# A nanobody against a Bacillales pullulanase

The target was a pullulanase from Bacillales, possibly a single domain of the enzyme. Its site consisted of a group of strands and a neighbouring, largely hydrophobic loop.

Target sequence: MEITGHLIEEIIDPTGILEGQRYEFLLDIEVPEDDELYSEDGLSLRVLFYKDEKGSKILNYHFFFSDEKALDFALDEEEEKMVESYCRMNLPA

Starting nanobody (VHH): QWQLVESGGGLVQAGGSLRLSCTASGFTFSNFIMGWYRQTAGNEREWVAWISSSGKTKYADSVKGRFTISRDNAKNTVYLQMNSLKPEDTAVYYCAALDELMLSLRYRFYWGQGTPVTVSS

Here is the predicted structure of the unmutated complex.
């Protein structure tokens, strides 16, 4: 699994009761052609990423194809660390 | 398929009390901010209260001290206790839900069907 690009957007809490900052990452993902998640149209990973003064972490994620329907697949431990590091490194200054 | 079903509305005299309930199904209730809106004919929906998944609350100024929002995660239910009711509280009351763990504000609020409340003078 390889991350080849991203879009990022800060999520504004419309209720005003949640703490910390939240970002939506849309990650472009490449997988081998023999992978169950392989698609000619491309694979994406949507990540809800949390940040406060103490640190940052993934809150939730899902894979999706061009139809944007969430897929029921999980990151393994190594993949999750890679995604978390990528999002952390790409937060706005 | 998700669903929000409100109940507990009705007719009450000014100064009285009502308790509204909203029961959720088809999603993981404990991950949601729950709330109440109300609407009178010809007007936009007015926000009343929010309660977070952890139990933090926020109220509109017009209802502070009179209304209390609460939740029971075991019953997938949010409540609105309405005390010291006034004729201006007359409205259709809507349950609202927002998933704290969904990946964007692009997902809309989830809405119930509404329960009417009439406060007579």
């Amino acid at each position: 699994m390889e991350i080849t690009g991203h879009l990022i957007e800060e999520i504004i809490d419309p209720t005003g009761i949640l703490e910390g900052q939240r970002y939506e990452f849309l990650l472009d993902i490449e997988v081998p052609e023999d992978d169950e998640l392989y698609s000619e149209d491309g694979l994406s990973l949507r990540v809800l990423f949390y940040k406060d003064e103490k640190g940052s972490k993934i809150l939730n994620y899902h894979f999706f194809f061009s139809d944007e329907k969430a897929l029921d697949f999980a990151l393994d431990e190594e993949e999750e660390k890679m995604v978390e590091s990528y999002c952390r490194m790409n937060l706005p200054a | 398929q998700w669903q929000l079903v409100e109940s507990g509305g009705g007719l009450v005299q000014a100064g009285g009390s009502l308790r509204l309930s909203c029961t959720a199904s088809g999603f993981t209730f404990s991950n949601f901010i729950m709330g109440w809106y109300r609407q009178t004919a010809g007007n936009e929906r007015e926000w009343v209260a929010w309660i977070s998944s952890s139990g933090k609350t926020k109220y509109a100024d017009s209802v502070k001290g009179r209304f209390t929002i609460s939740r029971d995660n075991a019953k997938n239910t949010v409540y609105l206790q309405m005390n010291s009711l006034k004729p201006e509280d007359t409205a259709v009351y809507y349950c609202a839900a927002l998933d704290e763990l969904m990946l964007s504000l692009r997902y809309r609020f989830y809405w119930g069907q509404g329960t009417p409340v009439t406060v007579s003078s």

All structures and binding outcomes here came from a predictive model, and none was measured experimentally. Numbering runs sequentially along each chain and follows no antibody scheme.

At the start, all three of the binder's CDR loops met the target loop spanning Pro14 to Leu18, and CDR3 also reached the strands. Each mutant was compared with the parent sequence, meaning the best design at that point.

## CDR3 and the target strands

The first mutant had arginine in place of binder Leu101, whose backbone formed a hydrogen bond with target Asn60. It was a poorer predicted binder and was set aside. No reliable model of the complex emerged. Arginine could in principle make the same backbone bond, so its long, charged side chain was the likelier problem.

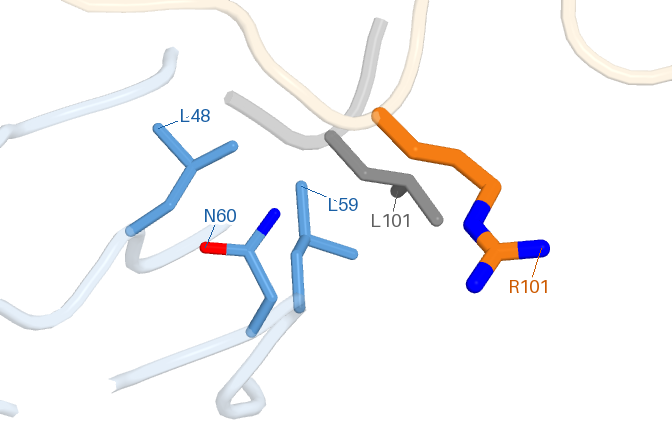
Arginine (orange) in place of binder Leu101 (gray), with target Leu48, Leu59 and Asn60 in blue. In every panel, a dashed line is a polar contact in that particular model; the text goes by what most predictions agree on, which may be fewer bonds.

Valine was tried in place of binder Leu105, which rested against target Ile11. This change was predicted to improve binding, and it entered the parent sequence. Val105 lay against target Glu9 instead. A compact, branched side chain may have sat more easily beside that strand, although the exchange of contacts did not itself explain the gain.

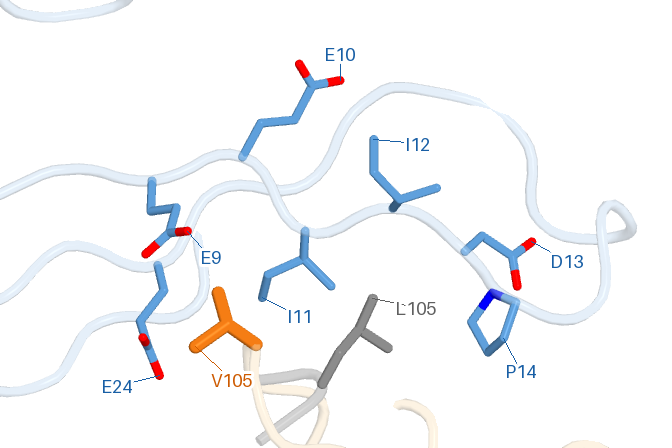
Valine in place of binder Leu105, with target Glu9 through Pro14 and Glu24.

The next mutant combined arginine in place of binder Leu101 with leucine in place of Ser104. Leu101 made the backbone bond to target Asn60, while Ser104 only grazed target Ile11 and Glu24. The pair was expected to hurt greatly and was dropped. The binder could not be placed with confidence. Arginine had already been unfavorable alone, so the part played by Leu104 remained unclear.

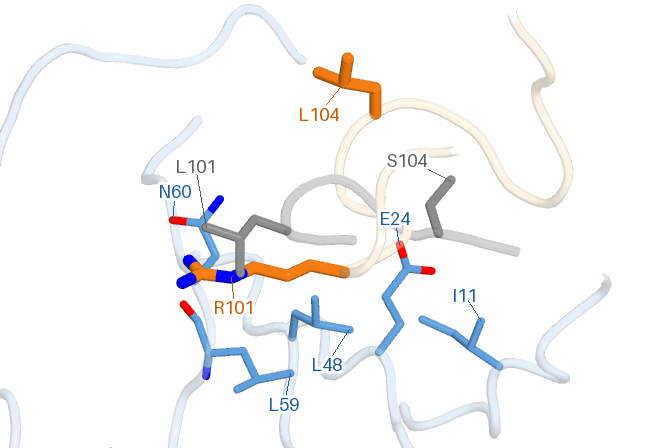
Arginine and leucine in place of binder Leu101 and Ser104, overlaid on the parent's pose, with target Ile11, Glu24 and Asn60.

Another mutant carried glutamate in place of binder Met102, which brushed target Asn60, and tryptophan in place of Ser104, which skimmed target Ile11 and Glu24. It was a far better predicted binder and became the parent sequence. Glu102 formed a hydrogen bond with Asn60, and Trp104 spread across target Glu24, Arg46, Val47, Leu48, Asn60 and His62. Nearby, binder Leu103 gained contact with target Pro14, and the backbone of binder Val105 hydrogen-bonded to Glu24. The broad indole ring plausibly covered strand surface that serine could not reach, but this mutant alone could not divide the credit between its changes.

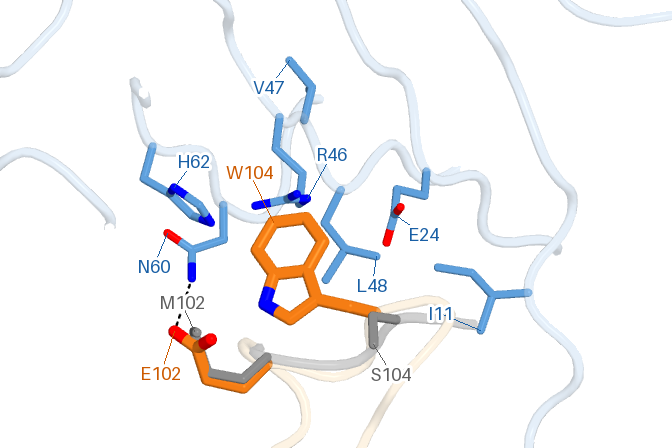
Glutamate and tryptophan in place of binder Met102 and Ser104, with target Glu24, Arg46, Leu48, Asn60 and His62.

Tyrosine went in place of binder Val105, which touched target Glu9 and Glu24 and bonded to the latter through its backbone. Predicted binding was about the same, so valine stayed. Tyr105 kept the Glu9 contact and the hydrogen bond, while binder Glu102 gained contact with target His62. With the main chain supplying the bond, side-chain size may have mattered little.

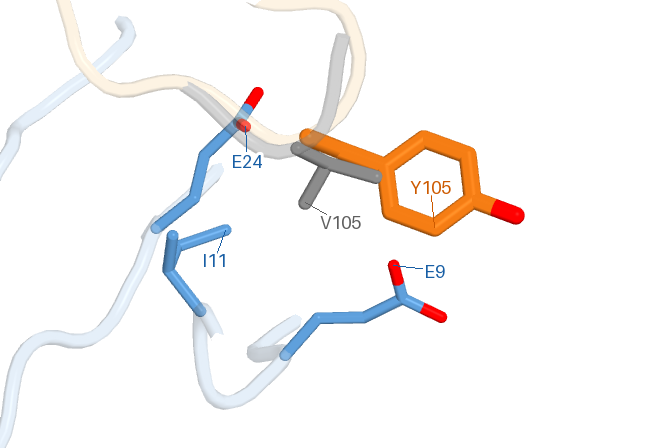
Tyrosine in place of binder Val105, with target Glu9, Ile11 and Glu24.

## CDR2 and CDR3 along the stretch from target Glu9 to Leu18

In CDR2, phenylalanine was put in place of binder Ser52, which sat against target Ile17. The mutant was expected to be a much weaker binder, and serine was retained. Its position on the target was uncertain. Although Ile17 offered a hydrophobic partner, there may have been no room for an aromatic ring where serine already made contact.

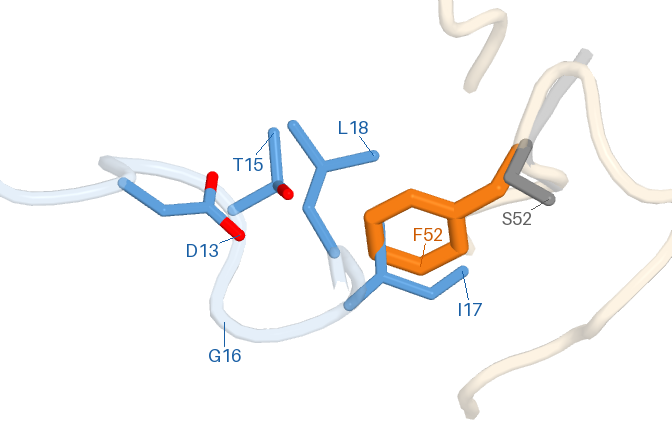
Phenylalanine in place of binder Ser52, overlaid on the parent's pose, with target Thr15, Gly16, Ile17 and Leu18.

Leucine returned in place of binder Val105, the neighbour of target Glu9 and Glu24. The two sequences were roughly level by the score, and the parent was kept. Leu105 preserved those contacts and the backbone bond, and also reached target Ile11. Valine's earlier advantage therefore seemed to depend on context, fading once Glu102 and Trp104 were present.

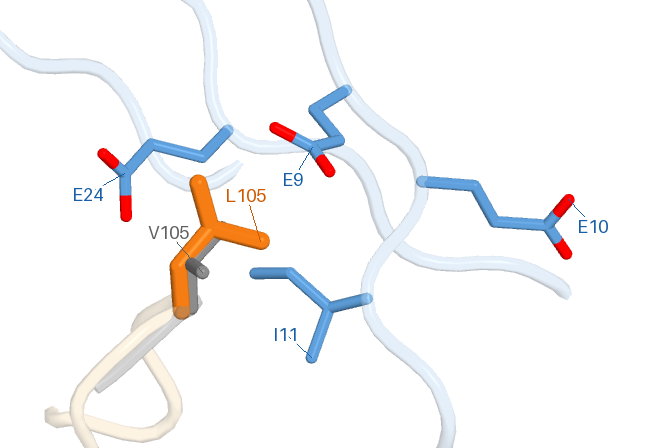
Leucine in place of binder Val105, with target Glu9, Glu10, Ile11 and Glu24.

The following mutant had valine in place of binder Glu100, a CDR3 residue lying against target Leu18. The change was predicted to impair binding severely and was not kept. No trustworthy arrangement of the complex was found. Glutamate's reach, its charge or its influence on the shape of CDR3 could each have mattered.

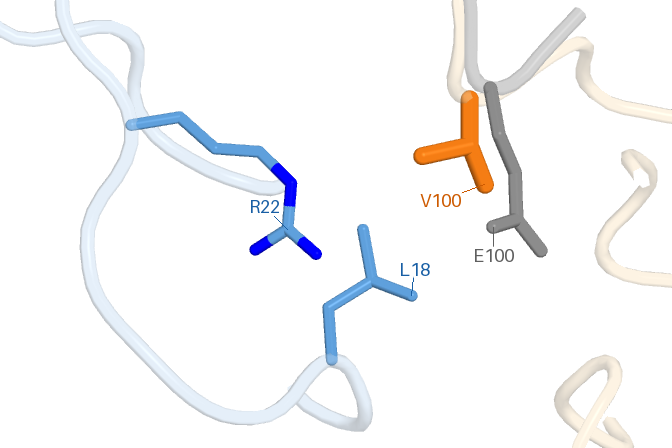
Valine in place of binder Glu100, with target Leu18 and Arg22.

Leucine was then tried in place of the same Glu100, beside target Leu18. This was a far poorer predicted binder, again without a dependable model, and glutamate stayed. Since a longer hydrophobic side chain did not substitute either, the polar, charged end of glutamate probably mattered. The contact with Leu18 did not explain why.

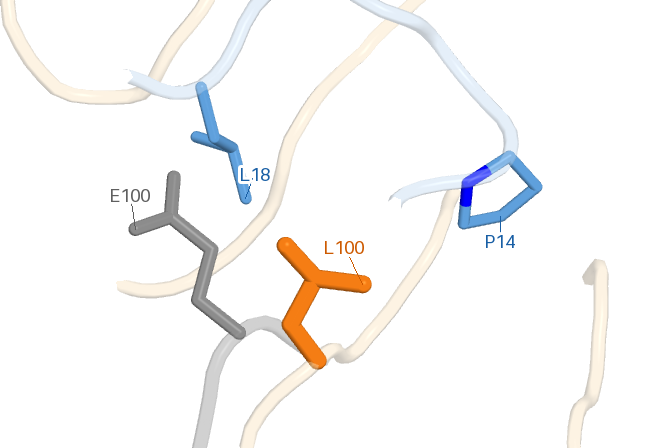
Leucine in place of binder Glu100, with target Pro14 and Leu18.

Glutamate was introduced in place of binder Tyr107, which leaned on target Pro14. By the score the mutant was far inferior, and it was discarded. Glu107 found no consistent partner on the target. Binder Leu103 also lost Pro14, and binder Val105 lost both its contact with target Glu9 and its backbone bond to Glu24. Aromatic rings pack well against proline, and this one may have steadied the surrounding part of CDR3.

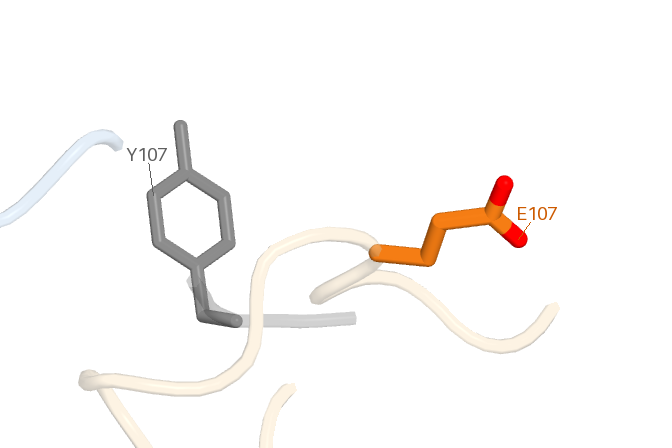
Glutamate in place of binder Tyr107, with the parent overlaid on the mutant's pose and no target residue near enough to draw.

One mutant paired proline in place of binder Ile51 with glycine in place of Ser52. Ile51 had only marginal contact with target Ile17, whereas Ser52 lay directly against it. Together the changes were expected to hurt badly, and neither was carried forward. The binding geometry was left unresolved. Proline removes a backbone hydrogen-bond donor and glycine adds flexibility, so either could have disturbed CDR2.

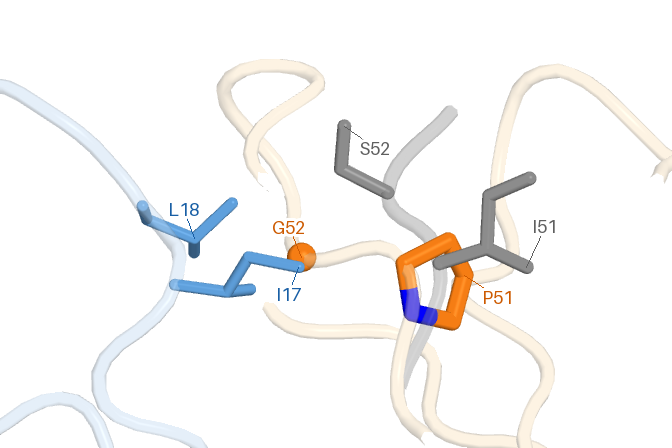
Proline and glycine in place of binder Ile51 and Ser52, overlaid on the parent's pose, with target Ile17 and Leu18.

## The strand face and the CDR1 contact

Serine in place of binder Trp104 came together with isoleucine in place of Val105. The tryptophan had covered the strands around target Arg46, Leu48 and His62, and the valine had met target Glu9 and Glu24. A much weaker binder was predicted, so the parent sequence stood. Ser104 made only glancing contact with target Ile11, Glu24 and Arg46, while Ile105 kept Glu9 but lost the backbone bond. Binder Leu103 shifted from target Pro14 to Leu48. Loss of the ring was the likelier cause, though isoleucine was never tested alone.

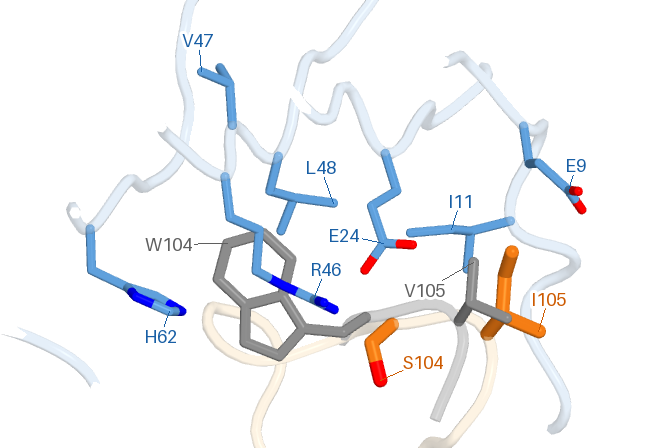
Serine and isoleucine in place of binder Trp104 and Val105, with target Glu9, Glu24, Arg46, Leu48 and His62.

In CDR1, threonine went in place of binder Ile33, which pressed against target Thr15, Ile17 and Leu18. The mutant was expected to be a stronger binder and became the parent sequence. Thr33 touched the same residues only lightly, while binder Trp50 gained contact with Ile17. The smaller side chain may have let the target loop settle against CDR2.

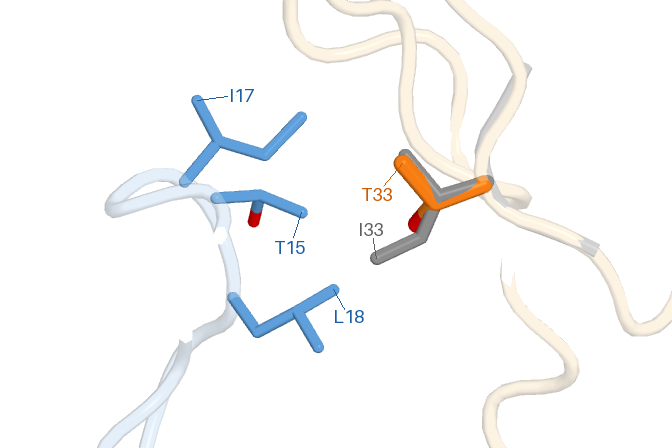
Threonine in place of binder Ile33, with target Thr15, Ile17 and Leu18.

On this parent, serine in place of binder Trp104 was combined with leucine in place of Val105. Trp104 had lain across the strand face, and Val105 against target Glu9 and Glu24. The changes were predicted to impair binding greatly and were rejected. Ser104 scarcely reached target Ile11 and Glu24, and Leu105 touched Glu9 without making the backbone bond. Binder Leu103 left target Ile11 and Pro14 for Leu48. Because leucine alone had been neutral in the previous parent, the result pointed to Trp104 as an anchor that also positioned its neighbours.

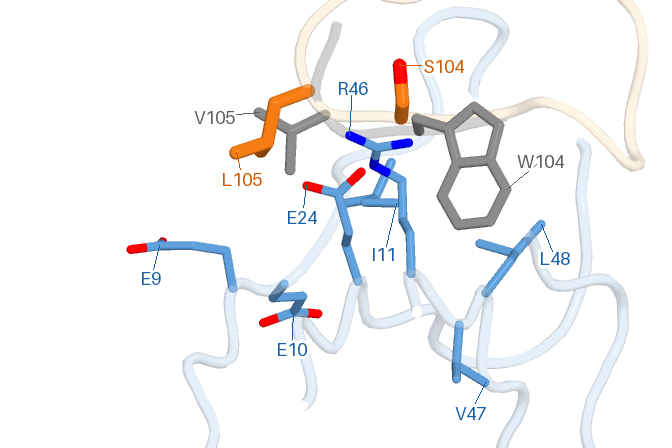
Serine and leucine in place of binder Trp104 and Val105, with target Glu9, Ile11, Glu24, Arg46 and Leu48.

## Around target Pro14 and Thr15

A further mutant had glutamine in place of binder Trp50, which contacted target Thr15 and Ile17, and glycine in place of binder Phe109, which contacted target Pro14. It was a much poorer predicted binder and was not adopted. The model gave it no convincing placement. Stripping aromatic surface from both CDR2 and CDR3 probably left the target loop poorly covered, but the two effects could not be separated.

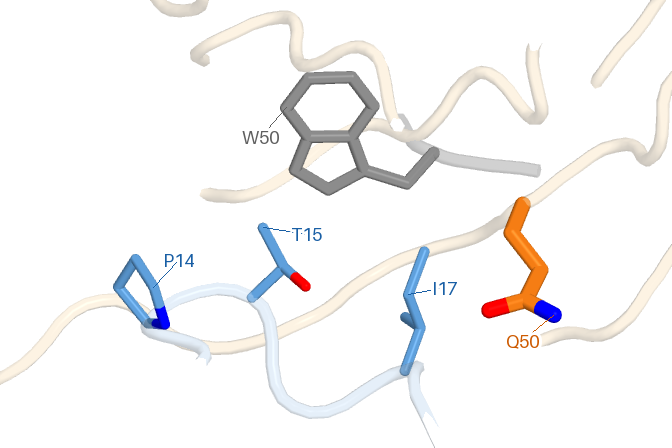
Glutamine in place of binder Trp50, with target Pro14, Thr15 and Ile17.

Valine in place of binder Leu98 was tested with phenylalanine in place of Leu103. Both leucines had touched target Pro14, and Leu103 also touched Ile11. This combination was far inferior by the score, and the leucines remained. Val98 met target Thr15, while Phe103 lay on target Arg46, Leu48, Asn60 and His62. Binder Leu101 lost its packing against Asn60, and binder Glu102 lost its hydrogen bonds to Asn60 and His62. The new ring may have competed for the surface used by Trp104, although shortening residue 98 could also have contributed.

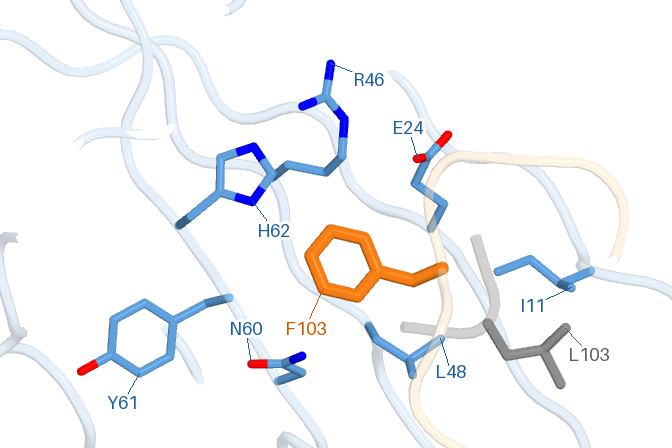
Phenylalanine in place of binder Leu103, with target Ile11, Arg46, Leu48, Asn60 and His62.

Glutamate in place of binder Leu98 was paired with proline in place of Leu101. Leu98 had rested on target Pro14, and Leu101 on target Leu59 and Asn60, with its backbone bonded to the latter. The mutant was expected to be a far weaker binder and was set aside. Its complex could not be modelled reliably. A charge beside Pro14 may have been costly, as may proline's rigid backbone and missing amide hydrogen.

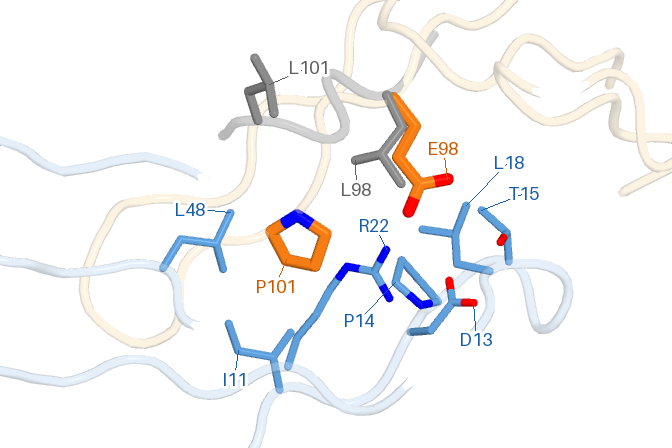
Glutamate and proline in place of binder Leu98 and Leu101, overlaid on the parent's pose, with target Pro14, Thr15, Leu18 and Leu48.

## The interface as a whole

The best design carried threonine in place of Ile33, glutamate in place of Met102, tryptophan in place of Ser104 and valine in place of Leu105. It was a far better predicted binder than the starting nanobody, and its interface was modelled with confidence.

Final sequence: QWQLVESGGGLVQAGGSLRLSCTASGFTFSNFTMGWYRQTAGNEREWVAWISSSGKTKYADSVKGRFTISRDNAKNTVYLQMNSLKPEDTAVYYCAALDELELWVRYRFYWGQGTPVTVSS

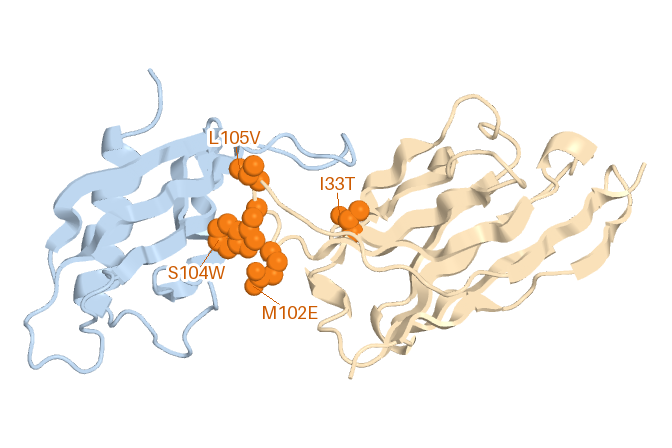
The final complex, with the target pale blue, the binder pale orange and the side chains that differ from the start as orange spheres.

On the target strands, the predictions favored a broad aromatic side chain, tryptophan, at binder position 104. Beside it, binder Leu101 and Glu102 supplied hydrogen bonds to target Asn60, and Glu102 also to His62, although the glutamate's own contribution was never isolated. With these present, position 105 bonded to target Glu24 through its backbone and accepted valine, leucine or tyrosine.

On the target loop, the predictions favored hydrophobic and aromatic cover: binder Leu98, Leu103, Tyr107 and Phe109 around target Pro14, and binder Trp50 against target Thr15 and Ile17. Of these, only Tyr107 was tested alone. They also favored small polar residues at binder positions 33 and 52, threonine and serine respectively, and glutamate at 100.

The changes to avoid, by these predictions, were bulk at 52, aliphatic residues at 100, arginine at 101, serine at 104 and glutamate at 107, along with the paired changes that introduced proline or glycine or replaced the leucines around target Pro14.